# Shaping a minibinder for a lipocalin-like protein

Our target is a lipocalin-like domain-containing protein from Gammaproteobacteria: MRHQLIGLWQLTGMIYPETGQRVPFQEAIAPTIELIVYQDEGTFQFVKHFDGIDTVFDIATQQFSGSNKHAVIEHRQGRWTLEKDRLTEHSESDGKPKRVRILSVNETELIIEEPPKKGIALQMIYTRRSNLMK

We start from this 86-residue minibinder: EVFYFDSIEEAYEFLRKEIESIDDDDDIVANVEVSDDDPNTVKVRVGIKRGDEGFRDRTLVIKKDENFKDKILNLLARLLLLLFRR

Predicted starting complex, target first:
């Protein structure tokens, strides 16, 4: 499981809670992109930005590059740990760890369950990316 | 209240602005219902109660376009993110 988490992931959909139906997101309705990188040394980065920005993750510098900083909505970074199916993110900007449960992971897809809020735990679908769109 | 939109994208943006204006500390209860009784429009009824405030209804009347069924499902999924991922 740990080695399968390593990589670049884009949020591409969710599982609809009442039906279990997979719902792919359409950019036209919410024209934002969410990306997360998990690295082998135990670091992560998360970025949320407007669609239409070219973003590349540079492995040597461990930074997202090629994007316009003024279009970035949110950026977080820190360390991650994994215990069985429990993924914990310790963000440098936030004192509270974020804990999610990995429902499945393979070479193309990551499905995670976020912490329950008001009895609802959202299940998010990420797609592995080898490169960012130009 | 009843609001009219030419597209599902506009209806989502309206709801996003309303939901993001709610204080993060407030409890939110939301109900969403979809009606497809009209060949030209779809109706989405959203009820939001925040904190101790009374329940507020919004009826969104949205023009149908190609693939509106997929777009409505996407709208509902995006609303769940807005309400419960905050």
């Amino acid at each position: 499981m740990r080695h399968q988490l390593i990589g670049l992931w884009q949020l591409t959909g969710m599982i609809y809670p009442e039906t279990g139906q997979r719902v792919p997101f359409q950019e036209a309705i919410a024209p934002t992109i969410e990306l997360i990188v998990y690295q082998d040394e135990g670091t992560f980065q998360f970025v949320k930005h407007f669609d239409g920005i070219d973003t590349v993750f540079d492995i040597a510098t461990q930074q997202f590059s090629g994007s316009n900083k003024h279009a970035v909505i949110e950026h977080r970074q820190g360390r991650w740990t994994l215990e069985k199916d429990r993924l914990t993110e310790h963000s440098e900007s936030d004192g509270k760890p974020k804990r999610v449960r990995i429902l499945s992971v393979n070479e193309t897809e990551l499905i995670i369950e976020e912490p329950p809020k008001k009895g609802i735990a959202l299940q998010m679908i990420y797609t592995r990316r080898s490169n960012l769109m130009k | 209240e009843v609001f009219y939109f030419d597209s599902i994208e506009e209806a989502y943006e309206f709801l996003r602005k309303e939901i993001e204006s709610i204080d993060d500390d407030d409890d939110i209860v939301a109900n969403v219902e979809v009606s497809d009784d009209d060949p030209n429009t779809v109706k989405v009824r959203v009820g939001i109660k925040r904190g101790d405030e009374g329940f507020r209804d919004r009826t969104l009347v949205i023009k149908k376009d190609e693939n509106f069924k997929d777009k409505i499902l996407n709208l509902l999924a995006r609303l769940l993110l807005l309400l419960f991922r905050r």

Let's walk through the site. The binder's second helix lies across the target's Met14, Tyr16, Val23, Phe25, Leu122 and Met124. Its first helix meets the target loop carrying Ile29 and Ala30, and its tail reaches the target's Glu34, Glu114 and Lys117.

All structures and outcomes here come from computation, and none has been measured. Each variant is made from the best design so far, which we call the parent.

## D26S+I28P

We begin in a binder loop, where Asp26 grazes the target's Lys118 and Ile28 hydrogen-bonds to it through the backbone. The pair of edits is predicted to improve binding and is carried forward. Ser26 has no lasting contact and Pro28 only brushes Lys118, while binder Arg85 gains packing against target Met124. Proline may stiffen the loop, but neither edit can be credited alone.

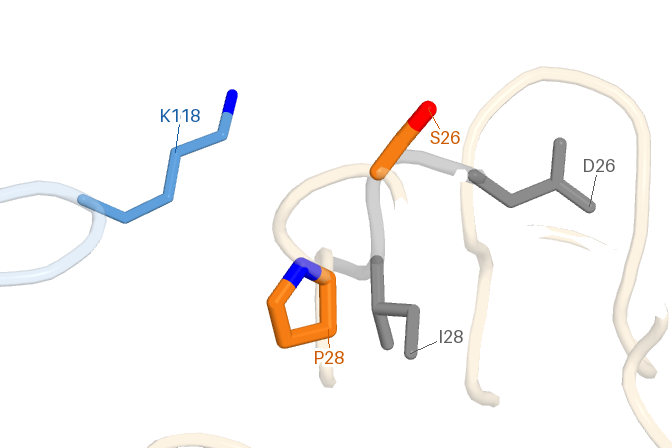
I28P and D26S near target Lys118, with old side chains gray, new ones orange and target residues blue. These views use one predicted model apiece and draw its polar contacts as dashes; the description keeps to bonds found in a majority of the models.

## S21K

Ser21, on the binder's first helix, has no stable contact with the target. With lysine there, predicted binding is essentially unchanged, and the parent stays. Lysine finds no partner either, which probably explains the indifference.

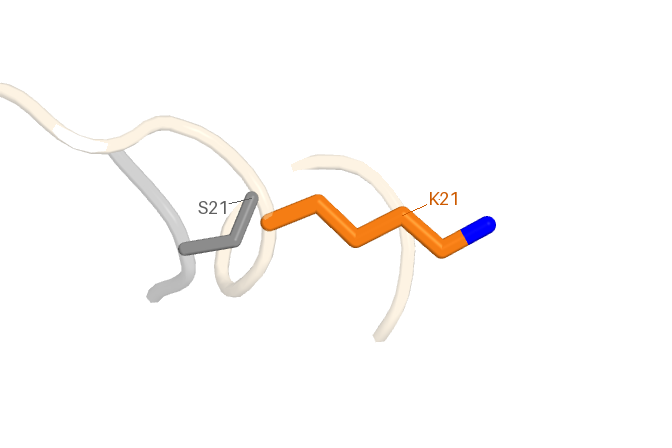
S21K, with no target residue near enough to draw.

## N74L+R86Y

Binder Asn74 hydrogen-bonds to the backbone of target Pro24 and Gln26, while binder Arg86 just reaches target Lys98. This variant is a far poorer predicted binder. It cannot be placed reliably on the target, so we have no new contacts to read. Leucine's inability to make side-chain hydrogen bonds is a plausible cause, though two things change at once.

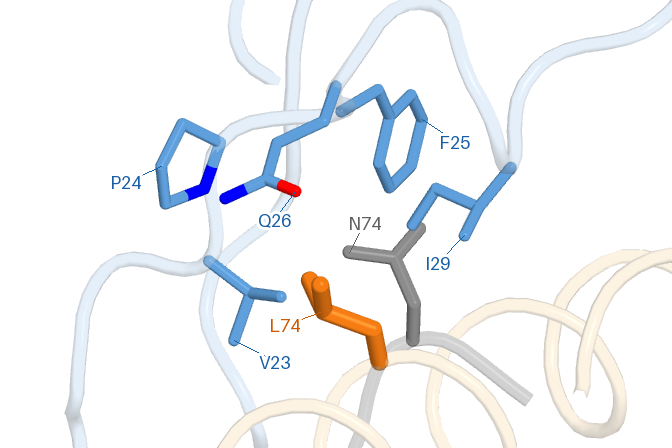
N74L beside target Pro24, Phe25, Gln26 and Ile29.

## Y12W+L83E+F84M

The binder's Tyr12 rests on target Ile29 and Ala30, its Leu83 skims target Lys117, and its Phe84 lies against target Lys117, Ile120 and Leu122. The predicted effect is neutral, so we keep the parent. Trp12 hydrogen-bonds to the backbone of Ile29, Met84 retains phenylalanine's partners, and Glu83 makes no regular contact. The replacements may be adequate stand-ins, or gains and losses may cancel.

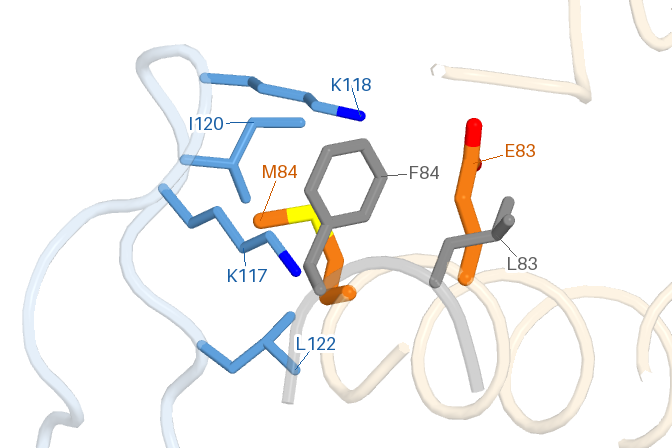
F84M and L83E with target Lys117, Lys118, Ile120 and Leu122.

## F55Y

Phe55 sits in a binder loop without a consistent target partner. Adding a hydroxyl is predicted to improve binding, and this variant becomes the parent. Tyr55 has no partner either. Elsewhere, the backbone of binder Asp25 now hydrogen-bonds to target Lys117, and binder Pro28 settles against target Lys118, so the benefit may be indirect.

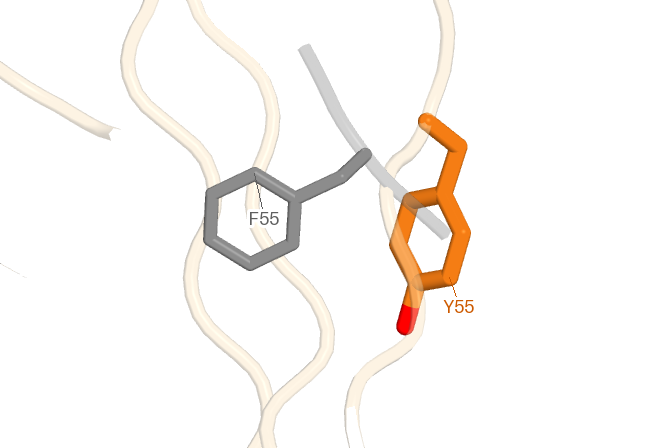
F55Y, with the old binder laid onto the new pose and no target residue close enough to draw.

## A30F

The binder's own Ala30, on its second strand, makes no sustained contact. Phenylalanine there gives a better predicted binder, and we keep it. The ring only grazes target Tyr16, too little to explain the gain convincingly.

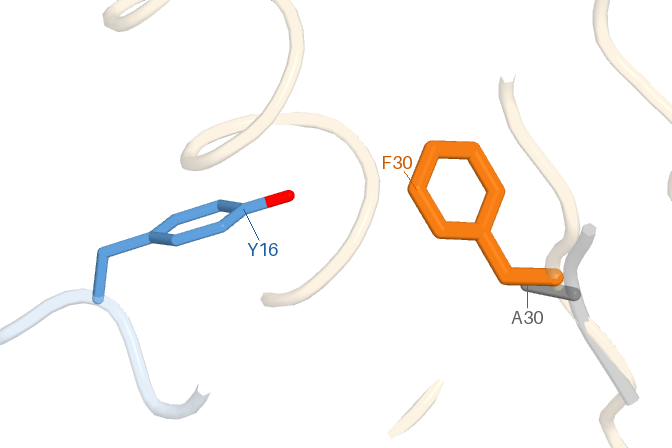
A30F near target Tyr16.

## D27L+R85V

Binder Asp27 forms a salt bridge with target Lys118. Binder Arg85 pairs with target Glu34 and Glu114 and hydrogen-bonds to target Tyr126. The predicted effect is strongly negative. Leu27 still touches Lys118, and Val85 still touches Glu114, but neither offers a charge. The lost salt bridges are the likely cost, although we cannot divide it between the edits.

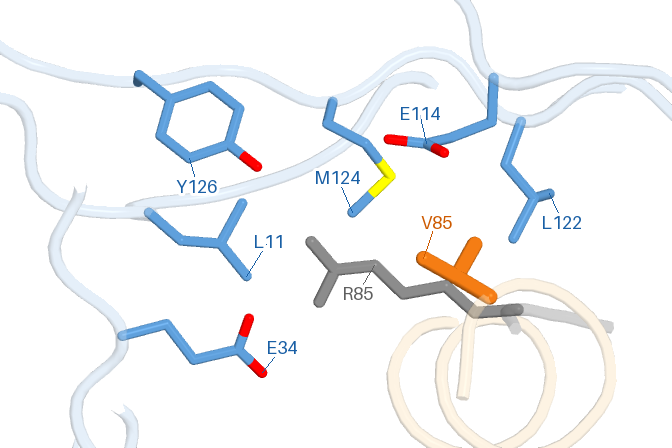
R85V among target Glu34, Glu114, Leu122 and Tyr126.

## Y12L

Back on the binder's first helix, Tyr12 covers target Ile29 and Ala30. Leucine is predicted to impair binding severely, and no dependable arrangement of the complex emerges. Perhaps a shorter, branched, nonpolar side chain cannot hold this target loop as tyrosine does.

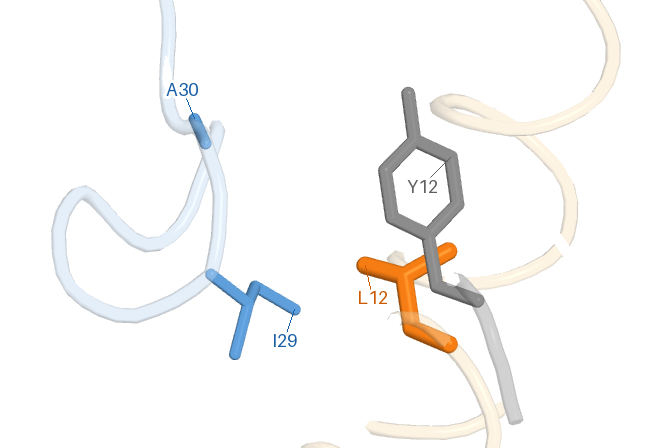
Y12L beside target Ile29 and Ala30.

## K71A+R78Y+F84H

Along the binder's second helix, Lys71 touches target Ile29, Arg78 lies on target Phe25 and Ala30, and Phe84 meets target Ile120 and Leu122. The result is a poorer predicted binder. Tyr78 adds a hydrogen bond to the backbone of target Gln26, but Ala71 scarcely reaches the target, His84 loses Ile120, and binder Asp25 and Pro28 lose contacts with the target's lysines. These losses may outweigh the gain.

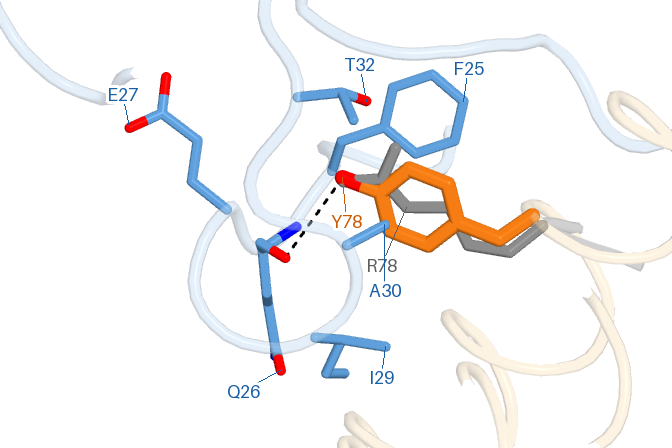
R78Y against target Phe25, Gln26, Ile29 and Ala30.

## F84I

Now binder Phe84, the neighbor of target Ile120 and Leu122, changes alone. The predicted effect is negative. Ile84 keeps both partners, and the end of the binder gains backbone hydrogen bonds to target Lys117 and Lys118, yet binder Asp25 and Pro28 again lose contacts there. A side chain branched close to the backbone may fit this helix end less well.

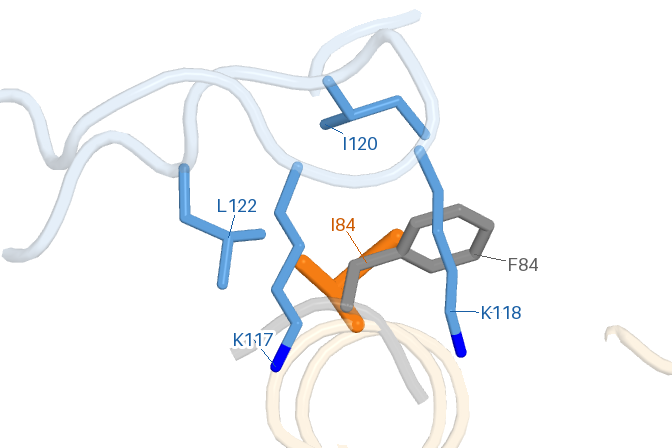
F84I with target Lys117, Lys118, Ile120 and Leu122.

## R86Y

The binder's last residue, Arg86, now touches target Pro115 and Lys117 and hydrogen-bonds to the backbone of target Pro116. Tyrosine leaves predicted binding about where it is, and is not kept. It rests on target Lys98 and Pro115, apparently an even trade. This points to N74L as the trouble in the earlier pair, though the parent has since changed.

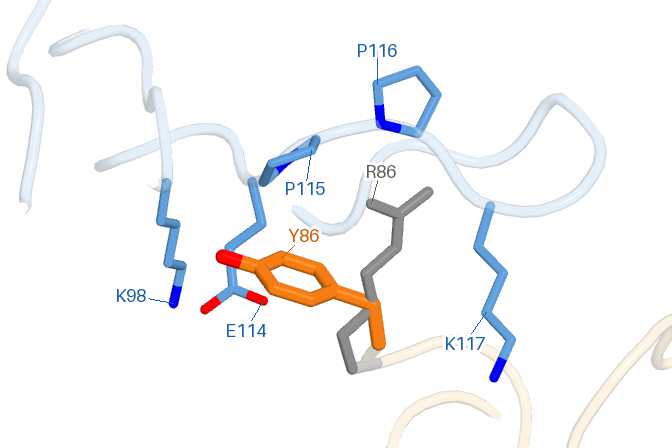
R86Y near target Lys98, Pro115, Pro116 and Lys117.

## D70E

Asp70, on the binder's second helix, lightly touches target Gln26. Lengthening it makes no appreciable predicted difference, so the parent stands. Glu70 has the same charge and the same glancing contact, which is probably why.

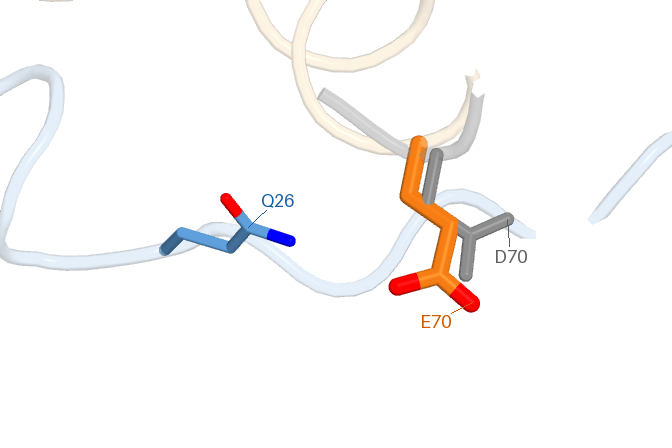
D70E beside target Gln26.

## Y12M

Here flexible methionine replaces binder Tyr12 over target Ile29 and Ala30. The edit is predicted to impair binding. Met12 reaches Ile29 but loses Ala30, suggesting that a nonpolar chain supplies only part of what tyrosine offers.

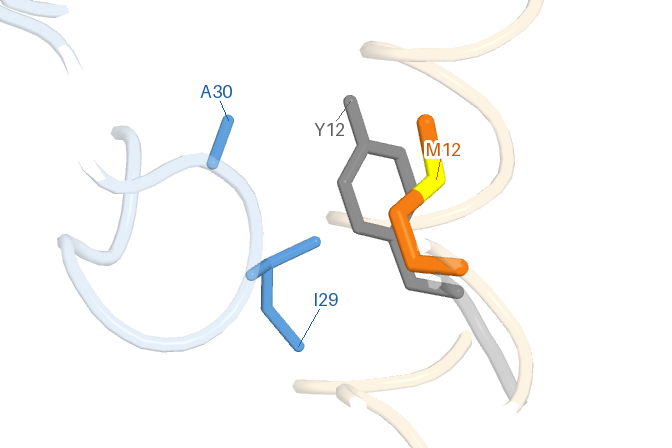
Y12M with target Ile29 and Ala30.

## F30M+K71D+F84H

The binder's Phe30 brushes target Tyr16, its Lys71 leans on target Ile29, and its Phe84 meets target Ile120 and Leu122. Together the edits make a poorer predicted binder. Met30 has no lasting contact, Asp71 trades Ile29 for a hydrogen bond to target Gln26, and His84 again loses Ile120. Histidine is a suspect, since both variants carrying it fall behind, but both also remove Lys71.

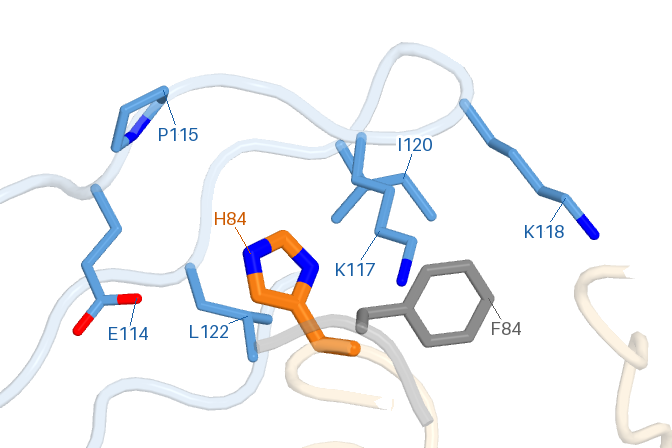
F84H among target Glu114, Lys117, Ile120 and Leu122.

## V29E+V32S+N74S

Val29 and Val32, on the binder's second strand, have no regular target partners. Binder Asn74 hydrogen-bonds to the target backbone at Pro24 and Gln26. The predicted effect is positive, and all three edits enter the parent. Ser74 keeps the bond to Gln26, Ser32 skims target Tyr16, and Glu29 finds no partner. A small polar residue seems sufficient at position 74, but the contacts do not explain the gain.

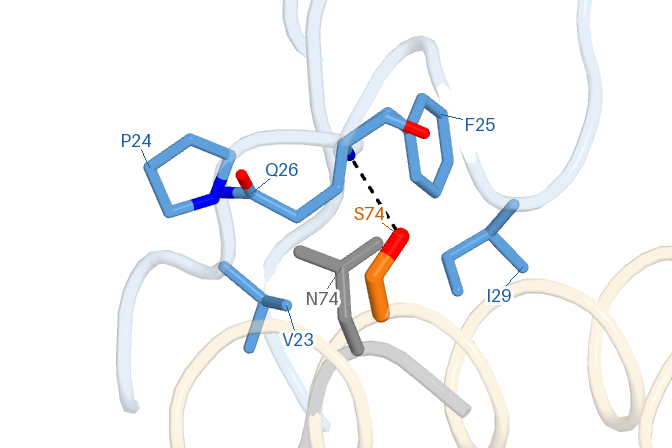
N74S beside target Pro24, Phe25, Gln26 and Ile29.

## Y12F

This edit removes just the hydroxyl from binder Tyr12, which lies on target Ile29 and Ala30. It is predicted to impair binding. Phe12 keeps both partners, so the contacts offer no explanation. Since tryptophan hydrogen-bonds here in a neutral variant, the position may prefer an aromatic ring with a polar group.

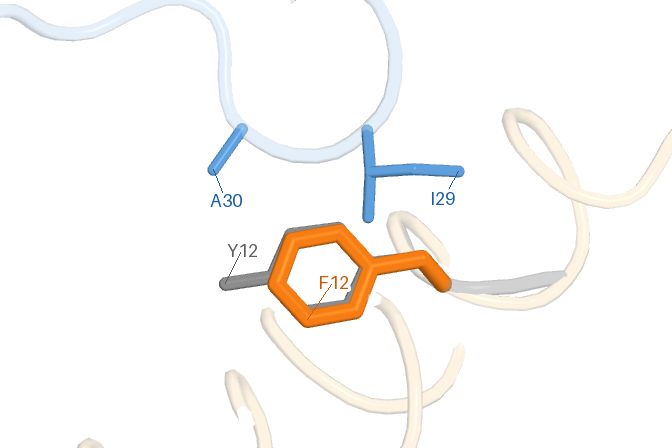
Y12F against target Ile29 and Ala30.

## L81F

Leu81, on the binder's second helix, nestles against target Phe25 and Met124. Phenylalanine makes a much poorer predicted binder. The ring keeps those partners and also reaches target Leu11, Met14 and Leu122, while binder Asp25 loses its salt bridge to target Lys117. The extra contact may reflect crowding that shifts the binder.

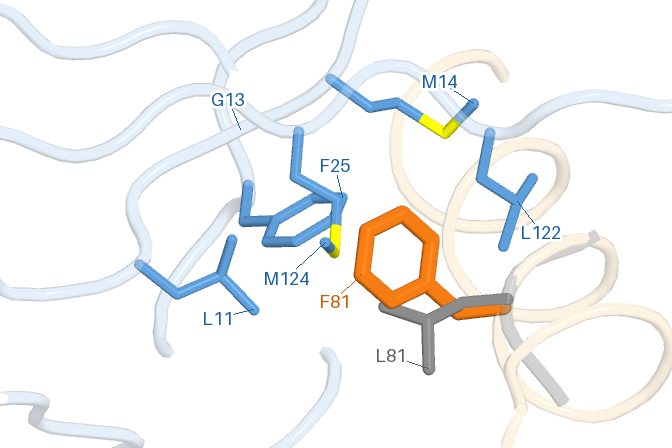
L81F among target Leu11, Met14, Phe25, Leu122 and Met124.

## L81Q

The same binder leucine, beside target Phe25 and Met124, now becomes polar glutamine. Predicted binding holds about level, and the parent stays. Gln81 keeps only Met124, while binder Arg85 gains packing on target Glu114 and Met124. This position appears more sensitive to bulk than to polarity.

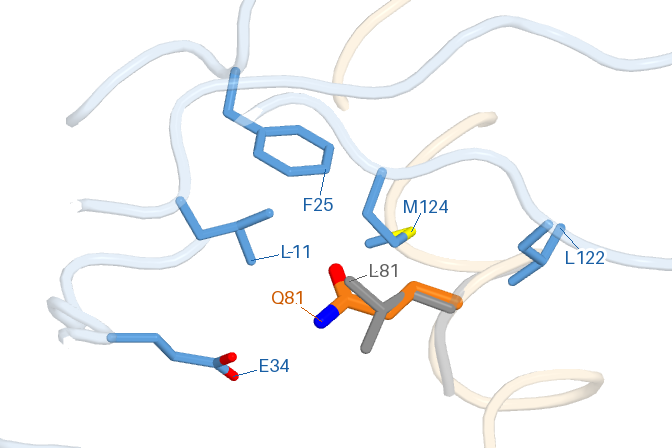
L81Q with target Phe25, Glu34, Leu122 and Met124.

## D26S+I28P+V29E+A30F+V32S+F55Y+N74S

The best design overall carries these edits and is a far better predicted binder than the start, with a confidently modelled interface. Its sequence is: EVFYFDSIEEAYEFLRKEIESIDDDSDPEFNSEVSDDDPNTVKVRVGIKRGDEGYRDRTLVIKKDENFKDKILSLLARLLLLLFRR

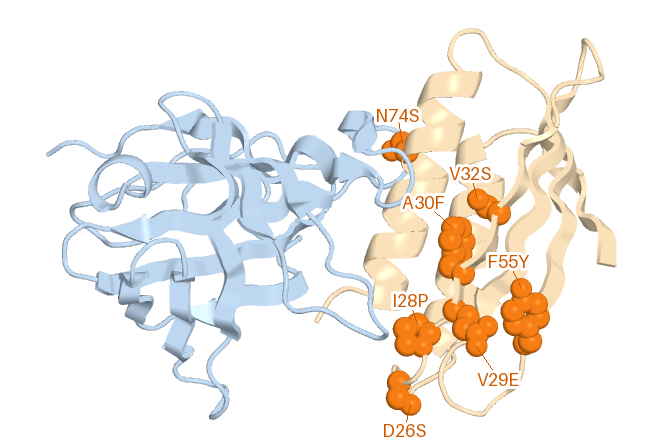
The final complex, with the target pale blue, the binder pale orange and side chains that differ from the start as orange spheres.

So what does this target want from a binder? The predictions favor a helix that lays Leu76, Ala77, Leu80, Leu81 and Phe84 across its largely nonpolar face. Position 81 suits a medium-sized side chain, leucine or glutamine. Position 84 suits phenylalanine against target Ile120 and Leu122, with methionine a possible substitute.

Along the target loop from Phe25 to Ala30, the predictions favor tyrosine at binder position 12 and a small hydrogen-bonding residue at 74. At the charged end, they favor binder Arg85 facing target Glu34 and Glu114, and binder Asp25 and Asp27 facing target Lys117 and Lys118. They also favor Phe30 and Tyr55 in the binder, although these hardly meet the target.

The predictions argue against purely nonpolar residues at binder position 12, a bulky ring at 81, isoleucine at 84 and stripping the charges from 27 and 85 together. Less certainly, they also disfavor leucine at 74 and histidine at 84.